# Side-chain swaps in a minibinder for a Bacillales histone acetyltransferase

The target is a protein from Bacillales annotated as a histone acetyltransferase, possibly a single domain of it. Its binding site spans helices, strands and loops, mixing aromatic and aliphatic side chains with polar and charged ones.

Target sequence: MKPEIIVHQVMPHIKAFQAVSQDTPEIMELLVKTAQWLQQKGSTQWGELLEGKDVHGMAQSVERGDVFVFRTEEGKLAGVVMLVQQPSKWDLDLWMKDDPKAIYLHRLAIDRSEAGLGRDILKWATDGIVFHGKSVIRLDCIANNETLNAFYRSEGFIYQGTSKNGFCMYCKEKK

The starting binder has 65 residues, with a helix followed by three strands.

Starting binder sequence: MEEAFARFYAAIEEAEELLEEDDDIVVAGVQADGDEDEDYYYFFASFFDEDGDAIAVLQGRYKKQ

Folding the sequences together gives this model.
Amino acid sequence: MKPEIIVHQVMPHIKAFQAVSQDTPEIMELLVKTAQWLQQKGSTQWGELLEGKDVHGMAQSVERGDVFVFRTEEGKLAGVVMLVQQPSKWDLDLWMKDDPKAIYLHRLAIDRSEAGLGRDILKWATDGIVFHGKSVIRLDCIANNETLNAFYRSEGFIYQGTSKNGFCMYCKEKK
Amino acid sequence: MEEAFARFYAAIEEAEELLEEDDDIVVAGVQADGDEDEDYYYFFASFFDEDGDAIAVLQGRYKKQ
Repeated sequence: MKPEIIVHQVMPHIKAFQAVSQDTPEIMELLVKTAQWLQQKGSTQWGELLEGKDVHGMAQSVERGDVFVFRTEEGKLAGVVMLVQQPSKWDLDLWMKDDPKAIYLHRLAIDRSEAGLGRDILKWATDGIVFHGKSVIRLDCIANNETLNAFYRSEGFIYQGTSKNGFCMYCKEKK
Repeated sequence: MEEAFARFYAAIEEAEELLEEDDDIVVAGVQADGDEDEDYYYFFASFFDEDGDAIAVLQGRYKKQ
């Protein structure tokens, strides 16, 4: 069922849109751009990097309507997030059970020139968009220190437990 | 899946150390996603600063044995 964006202006100069297939190349370009800094520093542990290649089903996720983009007034892609109405195998392994009222937030990324956008996308995901029959937003993270856990709590997220593999699970009521 | 997470964790730790070589950068945490097919484990990671901004992304895969 198609969601309804109710807050279009995420920041004074940035608007939210549901991604369409024509957006996929720009989305992949953003992901490469934000990763290139790490690549220039060198690494021996990263496995095979997916420079410019689809991260397992991004094009499909866009076609399903699960992907949202955030653009400047000039049309520049400033950010992306995936909001999924059905849990993936990954989500089920972490949460053990679906909540039919939940959406799952994944793959938030921003252009580094847009300080504060990540926080505003998170707020937008909870209050700026409506999914039929959905009243809970779920996310997970690897929390290396208390700062990120404190951040999620300050944004109203409620800790739900830690998986065997170290992923902290959070949920929040969604309007 | 457990073996893939161990490799993924190691990659995250290395990336975090590289990011923090700049004294002005503190990685507050990582939001991650994973998937798999017959041949590969796939990963995606966003690295967040203390203000909640995603300052870097890492994506890749590991071949299954």

All structures and binding effects described here come from computation, and none has been measured. Each variant makes one swap in the binder and is compared with the current lead, the best design up to that point.

## D to E at position 51

This loop swap performs about the same as the starting design in silico. The binder's D51 makes a backbone hydrogen bond to target R119, whereas E51 only grazes target R119 and F151. The longer side chain keeps the negative charge but finds no steady salt bridge, and the starting design remains the current lead.

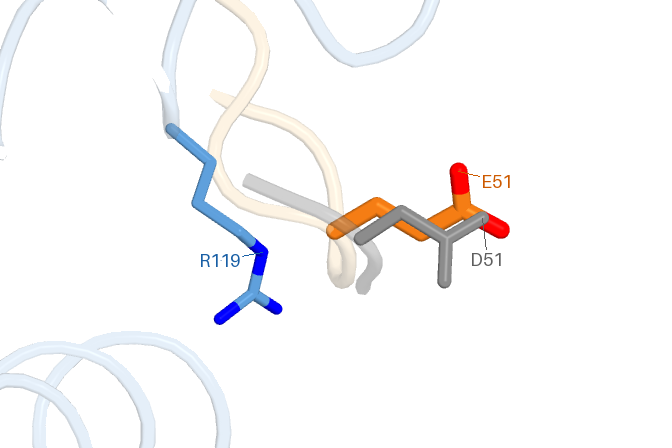
D to E at position 51 near target R119, with the old side chain gray, the new one orange and target residues blue. Each close-up shows one of several predicted models, with close polar atoms joined by dashes; some don't hold up in repeat predictions, and the text doesn't count them.

## A to D at position 11

Aspartate at this helix position is computed to be neutral and is not kept. The binder's A11 rests against target Q45 and W46, while D11 retains only Q45. Elsewhere, the binder gains contacts with target I142, N145 and L148 and loses others at T147 and the Q45 backbone, changes that may offset each other.

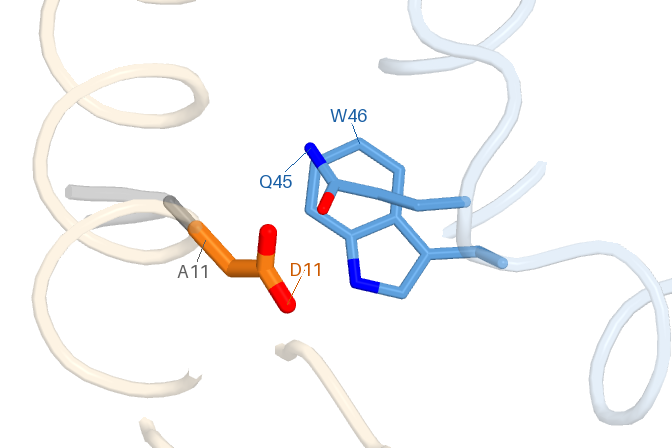
A to D at position 11, with target Q45 and W46.

## M to Q at position 1

Glutamine at the binder's N-terminus is expected to leave affinity essentially unchanged. M1 has no consistent partner on the target, and Q1 merely brushes target D93. Neither contributes much direct contact, and methionine stays.

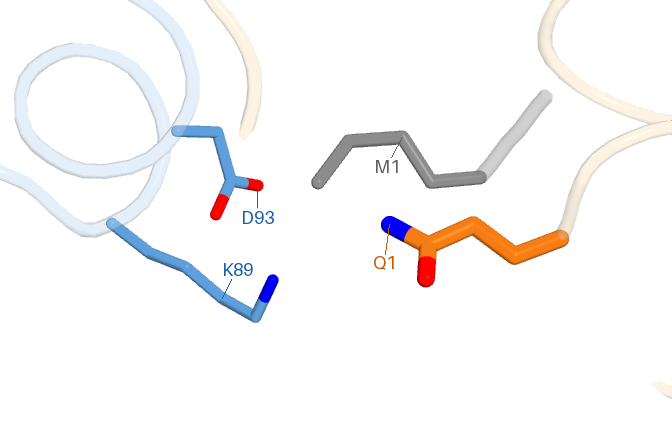
M to Q at position 1, with target K89 and D93.

## F to V at position 48

In the second strand, valine performs on a par with phenylalanine in silico and is not adopted. The binder's F48 lightly touches target L108, and V48 lightly touches target L148, so there is little packing to lose. A new hydrogen bond from binder Q31 to target Y152 and a salt bridge from binder E36 to target K89 bring no net advantage.

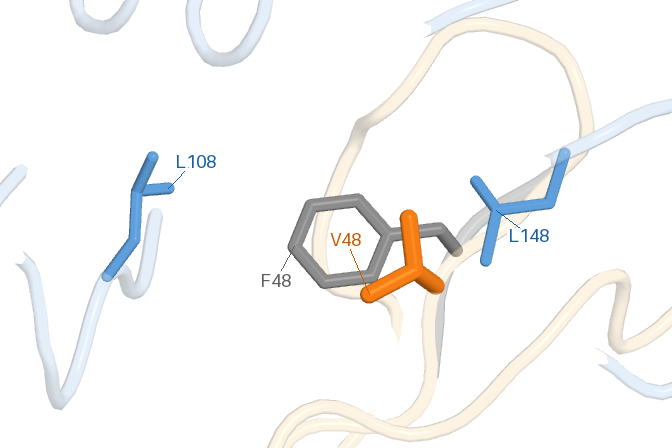
F to V at position 48, with target L108 and L148.

## Y to L at position 62

This swap near the end of the third strand is computed to make little difference. The binder's Y62 hydrogen bonds to the backbone of target Q45 and lies against W46 and G47, while L62 holds no steady contact. Those tyrosine contacts appear dispensable, although binder E36 again pairs with target K89 and may compensate. The current lead stands.

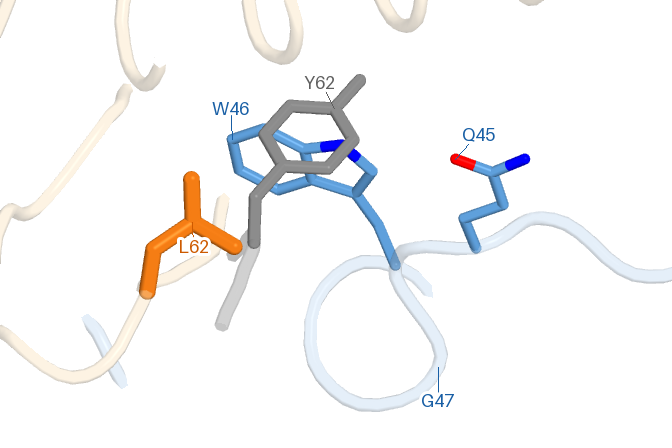
Y to L at position 62, with target Q45, W46 and G47.

## A to P at position 54

Proline in the loop before the third strand outperforms alanine in silico, and this variant becomes the current lead. The binder's A54 touches only target L108, whereas P54 spreads across L108, A109 and I110. Its ring offers more nonpolar surface to this hydrophobic stretch and restricts the backbone, which may steady the loop. Elsewhere, binder Q31 engages target C141 and Y152, and binder A15 reaches target W37, while binder E14 loses its packing against target S43.

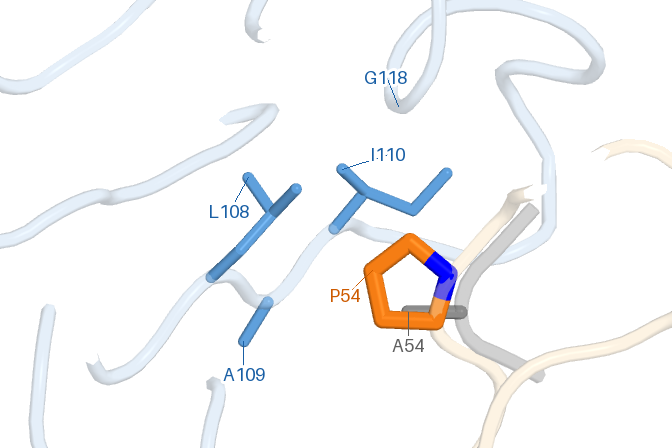
A to P at position 54, with target L108, A109, I110 and G118.

## A to S at position 32

Predicted affinity hardly moves with serine in the first strand, so alanine stays. Both small side chains fit against target W90 and F167, but the binder's backbone hydrogen bond switches from target W90 to H106. Neighboring binder Q31 also loses its hydrogen bond to the target D140 backbone. The added hydroxyl seems tolerated without offering a benefit.

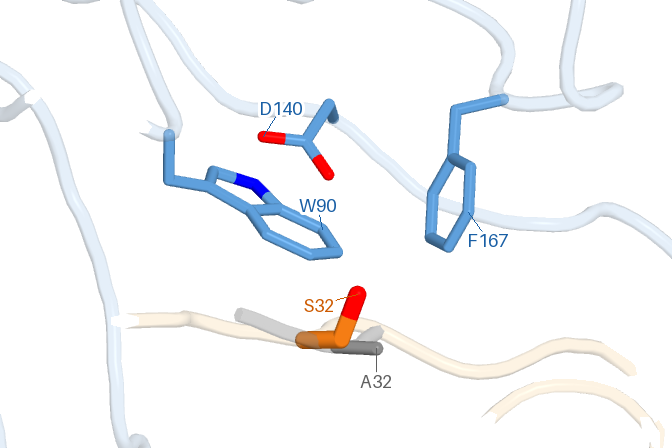
A to S at position 32, with target W90, D140 and F167.

## D to V at position 51

Valine in this loop is computed to be neutral and is not carried forward. The backbone hydrogen bond from binder D51 to target R119 gives way to glancing contact with R119 and F151, as it does with glutamate. Since acidic and nonpolar replacements fare alike, neither the charge nor that bond appears essential.

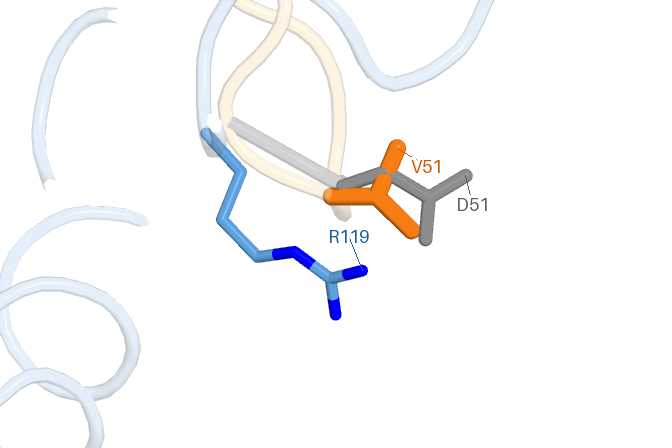
D to V at position 51, with target R119.

## M to D at position 1

With aspartate at the N-terminus, the variant underperforms severely in silico and is dropped. In the current lead, binder M1 only skims target K89, yet the variant cannot be placed on the target with confidence. The contacts do not explain this: an acid might be expected to suit a nearby lysine, and glutamine is tolerated here in the starting design.

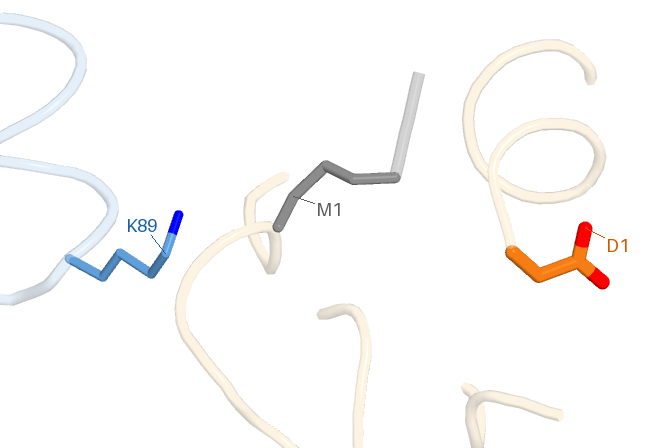
M to D at position 1 near target K89, with the variant laid onto the earlier design's pose.

## F to K at position 43

Lysine in the second strand is computed to be strongly unfavorable, and phenylalanine stays. The binder's F43 makes only faint contact with target H56, but with K43 no reliable binding arrangement emerges. So small a contact hardly accounts for the result. The aromatic ring may instead support the binder's own fold, a role that a flexible, charged side chain would fill poorly.

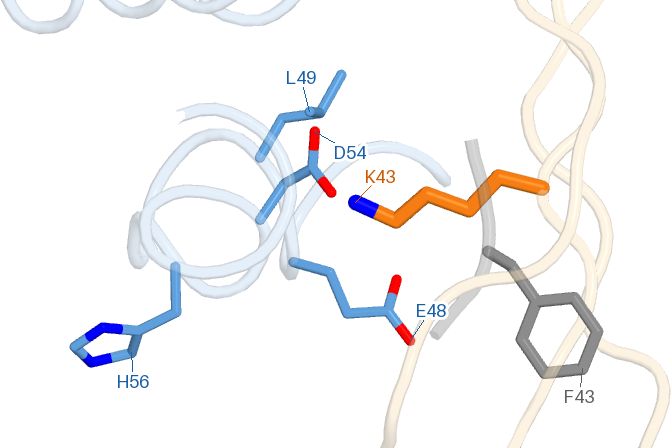
F to K at position 43, with target E48, L49, D54 and H56.

## Y to N at position 62

Asparagine at this third-strand position matches the current lead in silico without displacing it. The binder's Y62 lies against target W46 and G47, and N62 trades that packing for a hydrogen bond to the G47 backbone. Together with the leucine variant, this suggests that the position does not need an aromatic ring.

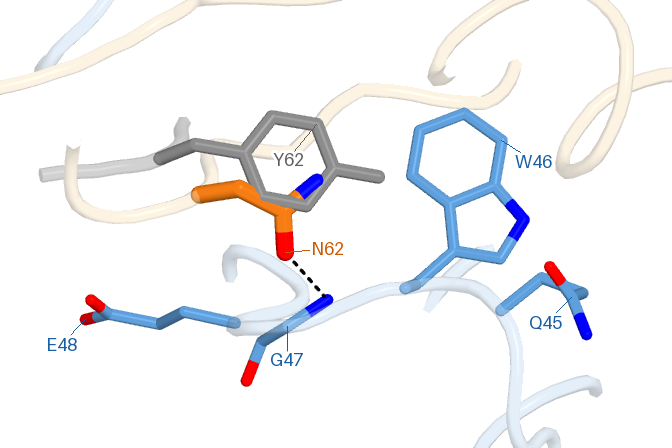
Y to N at position 62, with target Q45, W46, G47 and E48.

## V to M at position 57

This third-strand swap is expected to enhance affinity, and it joins P54 in the current lead. The binder's V57 reaches only target L31, while M57 also covers T34 and A35 along the same helix. A longer, flexible nonpolar side chain plausibly follows that surface better than a short, branched one. Binder L19 and I25 also gain packing on target L38 and W37, respectively, although binder A11, A15 and F44 each give up a contact.

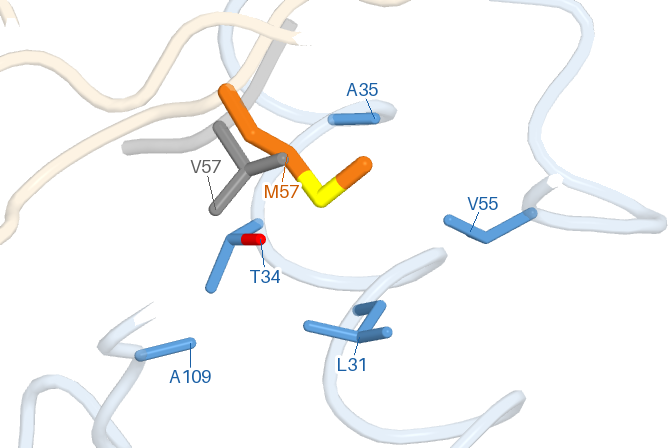
V to M at position 57, with target L31, T34, A35, V55 and A109.

## A to N at position 56

One position earlier in that strand, asparagine has no appreciable computed effect and is not kept. Like binder A56, N56 sits against target W37, and its amide adds a hydrogen bond to the backbone of target T34. However, binder L19 and I25 lose their new contacts with target L38 and W37, which may cancel the gain.

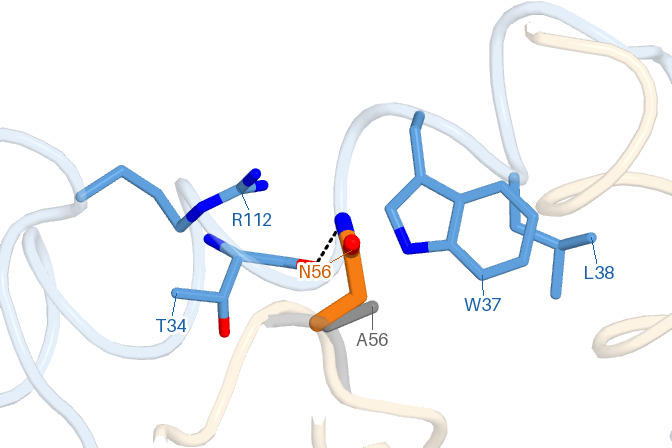
A to N at position 56, with target T34, W37, L38 and R112.

## E to K at position 36

Reversing this charge in the first strand is expected to reduce affinity sharply, so glutamate stays. The binder's E36 forms a salt bridge with target K89, whereas K36 has no steady partner. Replacing attraction with repulsion between two lysines is the likely cause. The adjacent binder D35 also loses its hydrogen bond and packing with target H56, and gains along the binder's helix do not compensate.

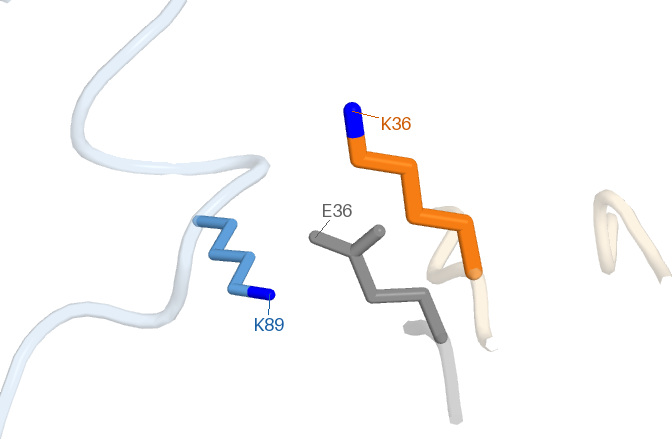
E to K at position 36, with target K89.

## D to A at position 33

Alanine at this first-strand position underperforms by a wide margin in silico and is discarded. The binder's D33 nestles against target W90, H106 and R107 and forms a salt bridge with the arginine. A33 retains only the H106 contact. The swap removes both charge and reach, so the loss probably reflects the missing ion pair together with reduced packing.

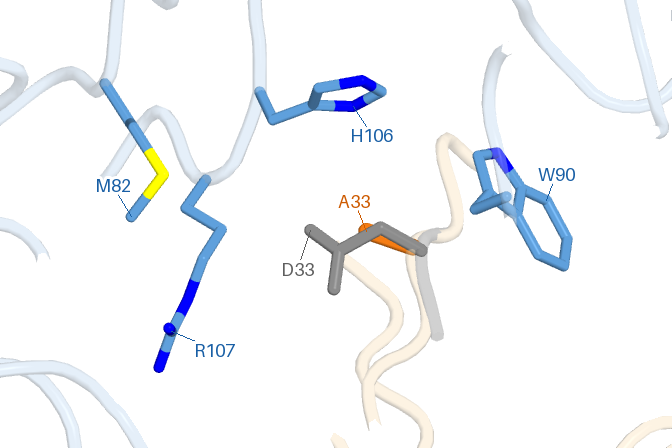
D to A at position 33, with target M82, W90, H106 and R107.

## E to L at position 14

Leucine in the helix is computed to be about as favorable as glutamate, leaving the current lead unchanged. Binder E14 only grazes target W46, while L14 settles against both Q45 and W46. Meanwhile, the salt bridge to target E48 passes from binder R61 to binder R7. Added nonpolar contact at this spot does not translate into a predicted gain.

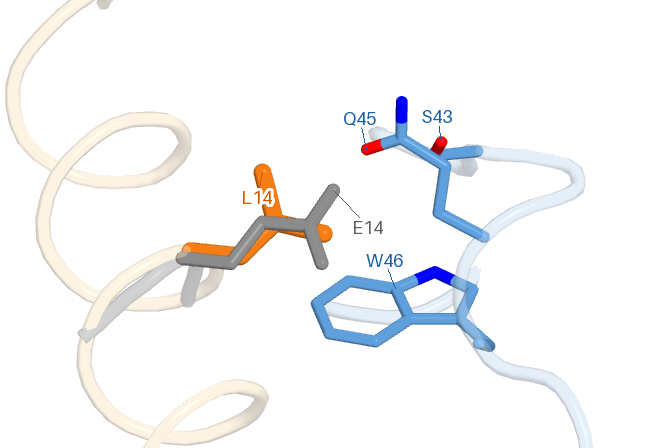
E to L at position 14, with target S43, Q45 and W46.

## V to Y at position 30

Tyrosine in the first strand is computed to be favorable and is carried forward with P54 and M57. The binder's V30 packs against target I142, and their backbones share a hydrogen bond. Y30 preserves both interactions and extends to target F167. The benefit likely comes from bringing an aromatic ring to that phenylalanine without disturbing the backbone pairing, and it outweighs a lost contact between binder Q59 and target V55.

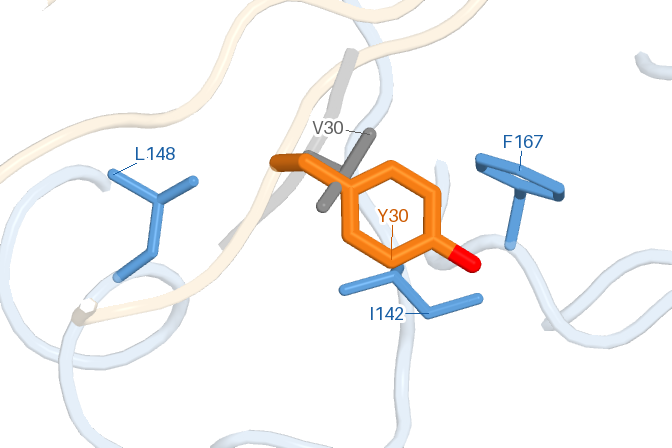
V to Y at position 30, with target I142, L148 and F167.

## L to R at position 19

The variant with arginine in the helix underperforms markedly in silico and is not retained. The binder's L19 lies against target W37 and L38, a hydrophobic patch that R19 hardly reaches. The binder also shifts on the target, losing backbone hydrogen bonds from its V27 and A28 to target N145 and L148. A charged side chain seems a poor fit for this patch, with consequences well beyond its immediate neighbors.

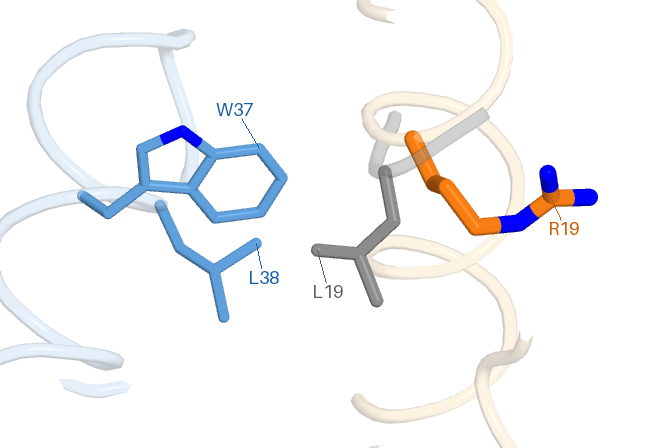
L to R at position 19, with target W37 and L38.

## The resulting design

The best design combines A to P at position 54, V to M at position 57 and V to Y at position 30. It far outperforms the starting binder in silico, and its interface is predicted with confidence.

Final binder sequence: MEEAFARFYAAIEEAEELLEEDDDIVVAGYQADGDEDEDYYYFFASFFDEDGDPIAMLQGRYKKQ

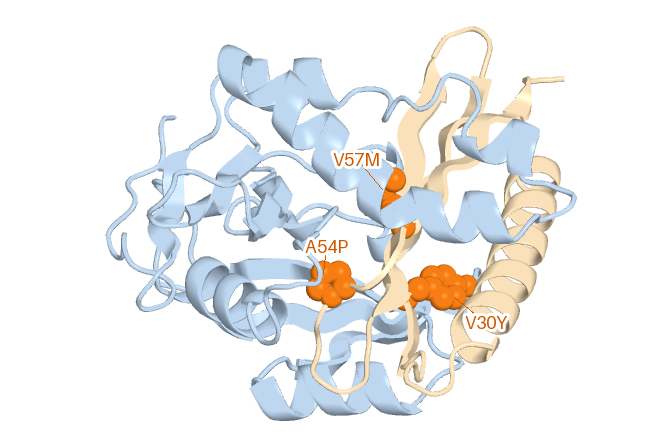
The final complex, with the target pale blue, the binder pale orange and side chains that differ from the start shown as orange spheres.

## What this target wants from a binder

The predictions favor broader packing at three binder positions: proline at 54 against target L108, A109 and I110; methionine at 57 against the helix bearing target L31; and tyrosine at 30 against target I142 and F167, with its backbone hydrogen bond intact. Methionine's additional contacts with target T34 and A35 do not persist in the final model, so its exact fit is less certain.

They also favor keeping a hydrophobic leucine at binder position 19 for target W37 and L38, and acids at positions 33 and 36 facing target R107 and K89. The D33 salt bridge remains in the final model, while E36 appears there only as packing against the lysine.

Binder positions 11, 14, 32, 48, 51, 56 and 62 tolerate the swaps tried, without predicted gain. The predictions argue against positive charge at 19 or 36, trimming 33 to alanine, lysine at 43 and aspartate at 1. The last two show that a residue with little target contact is not necessarily free to change.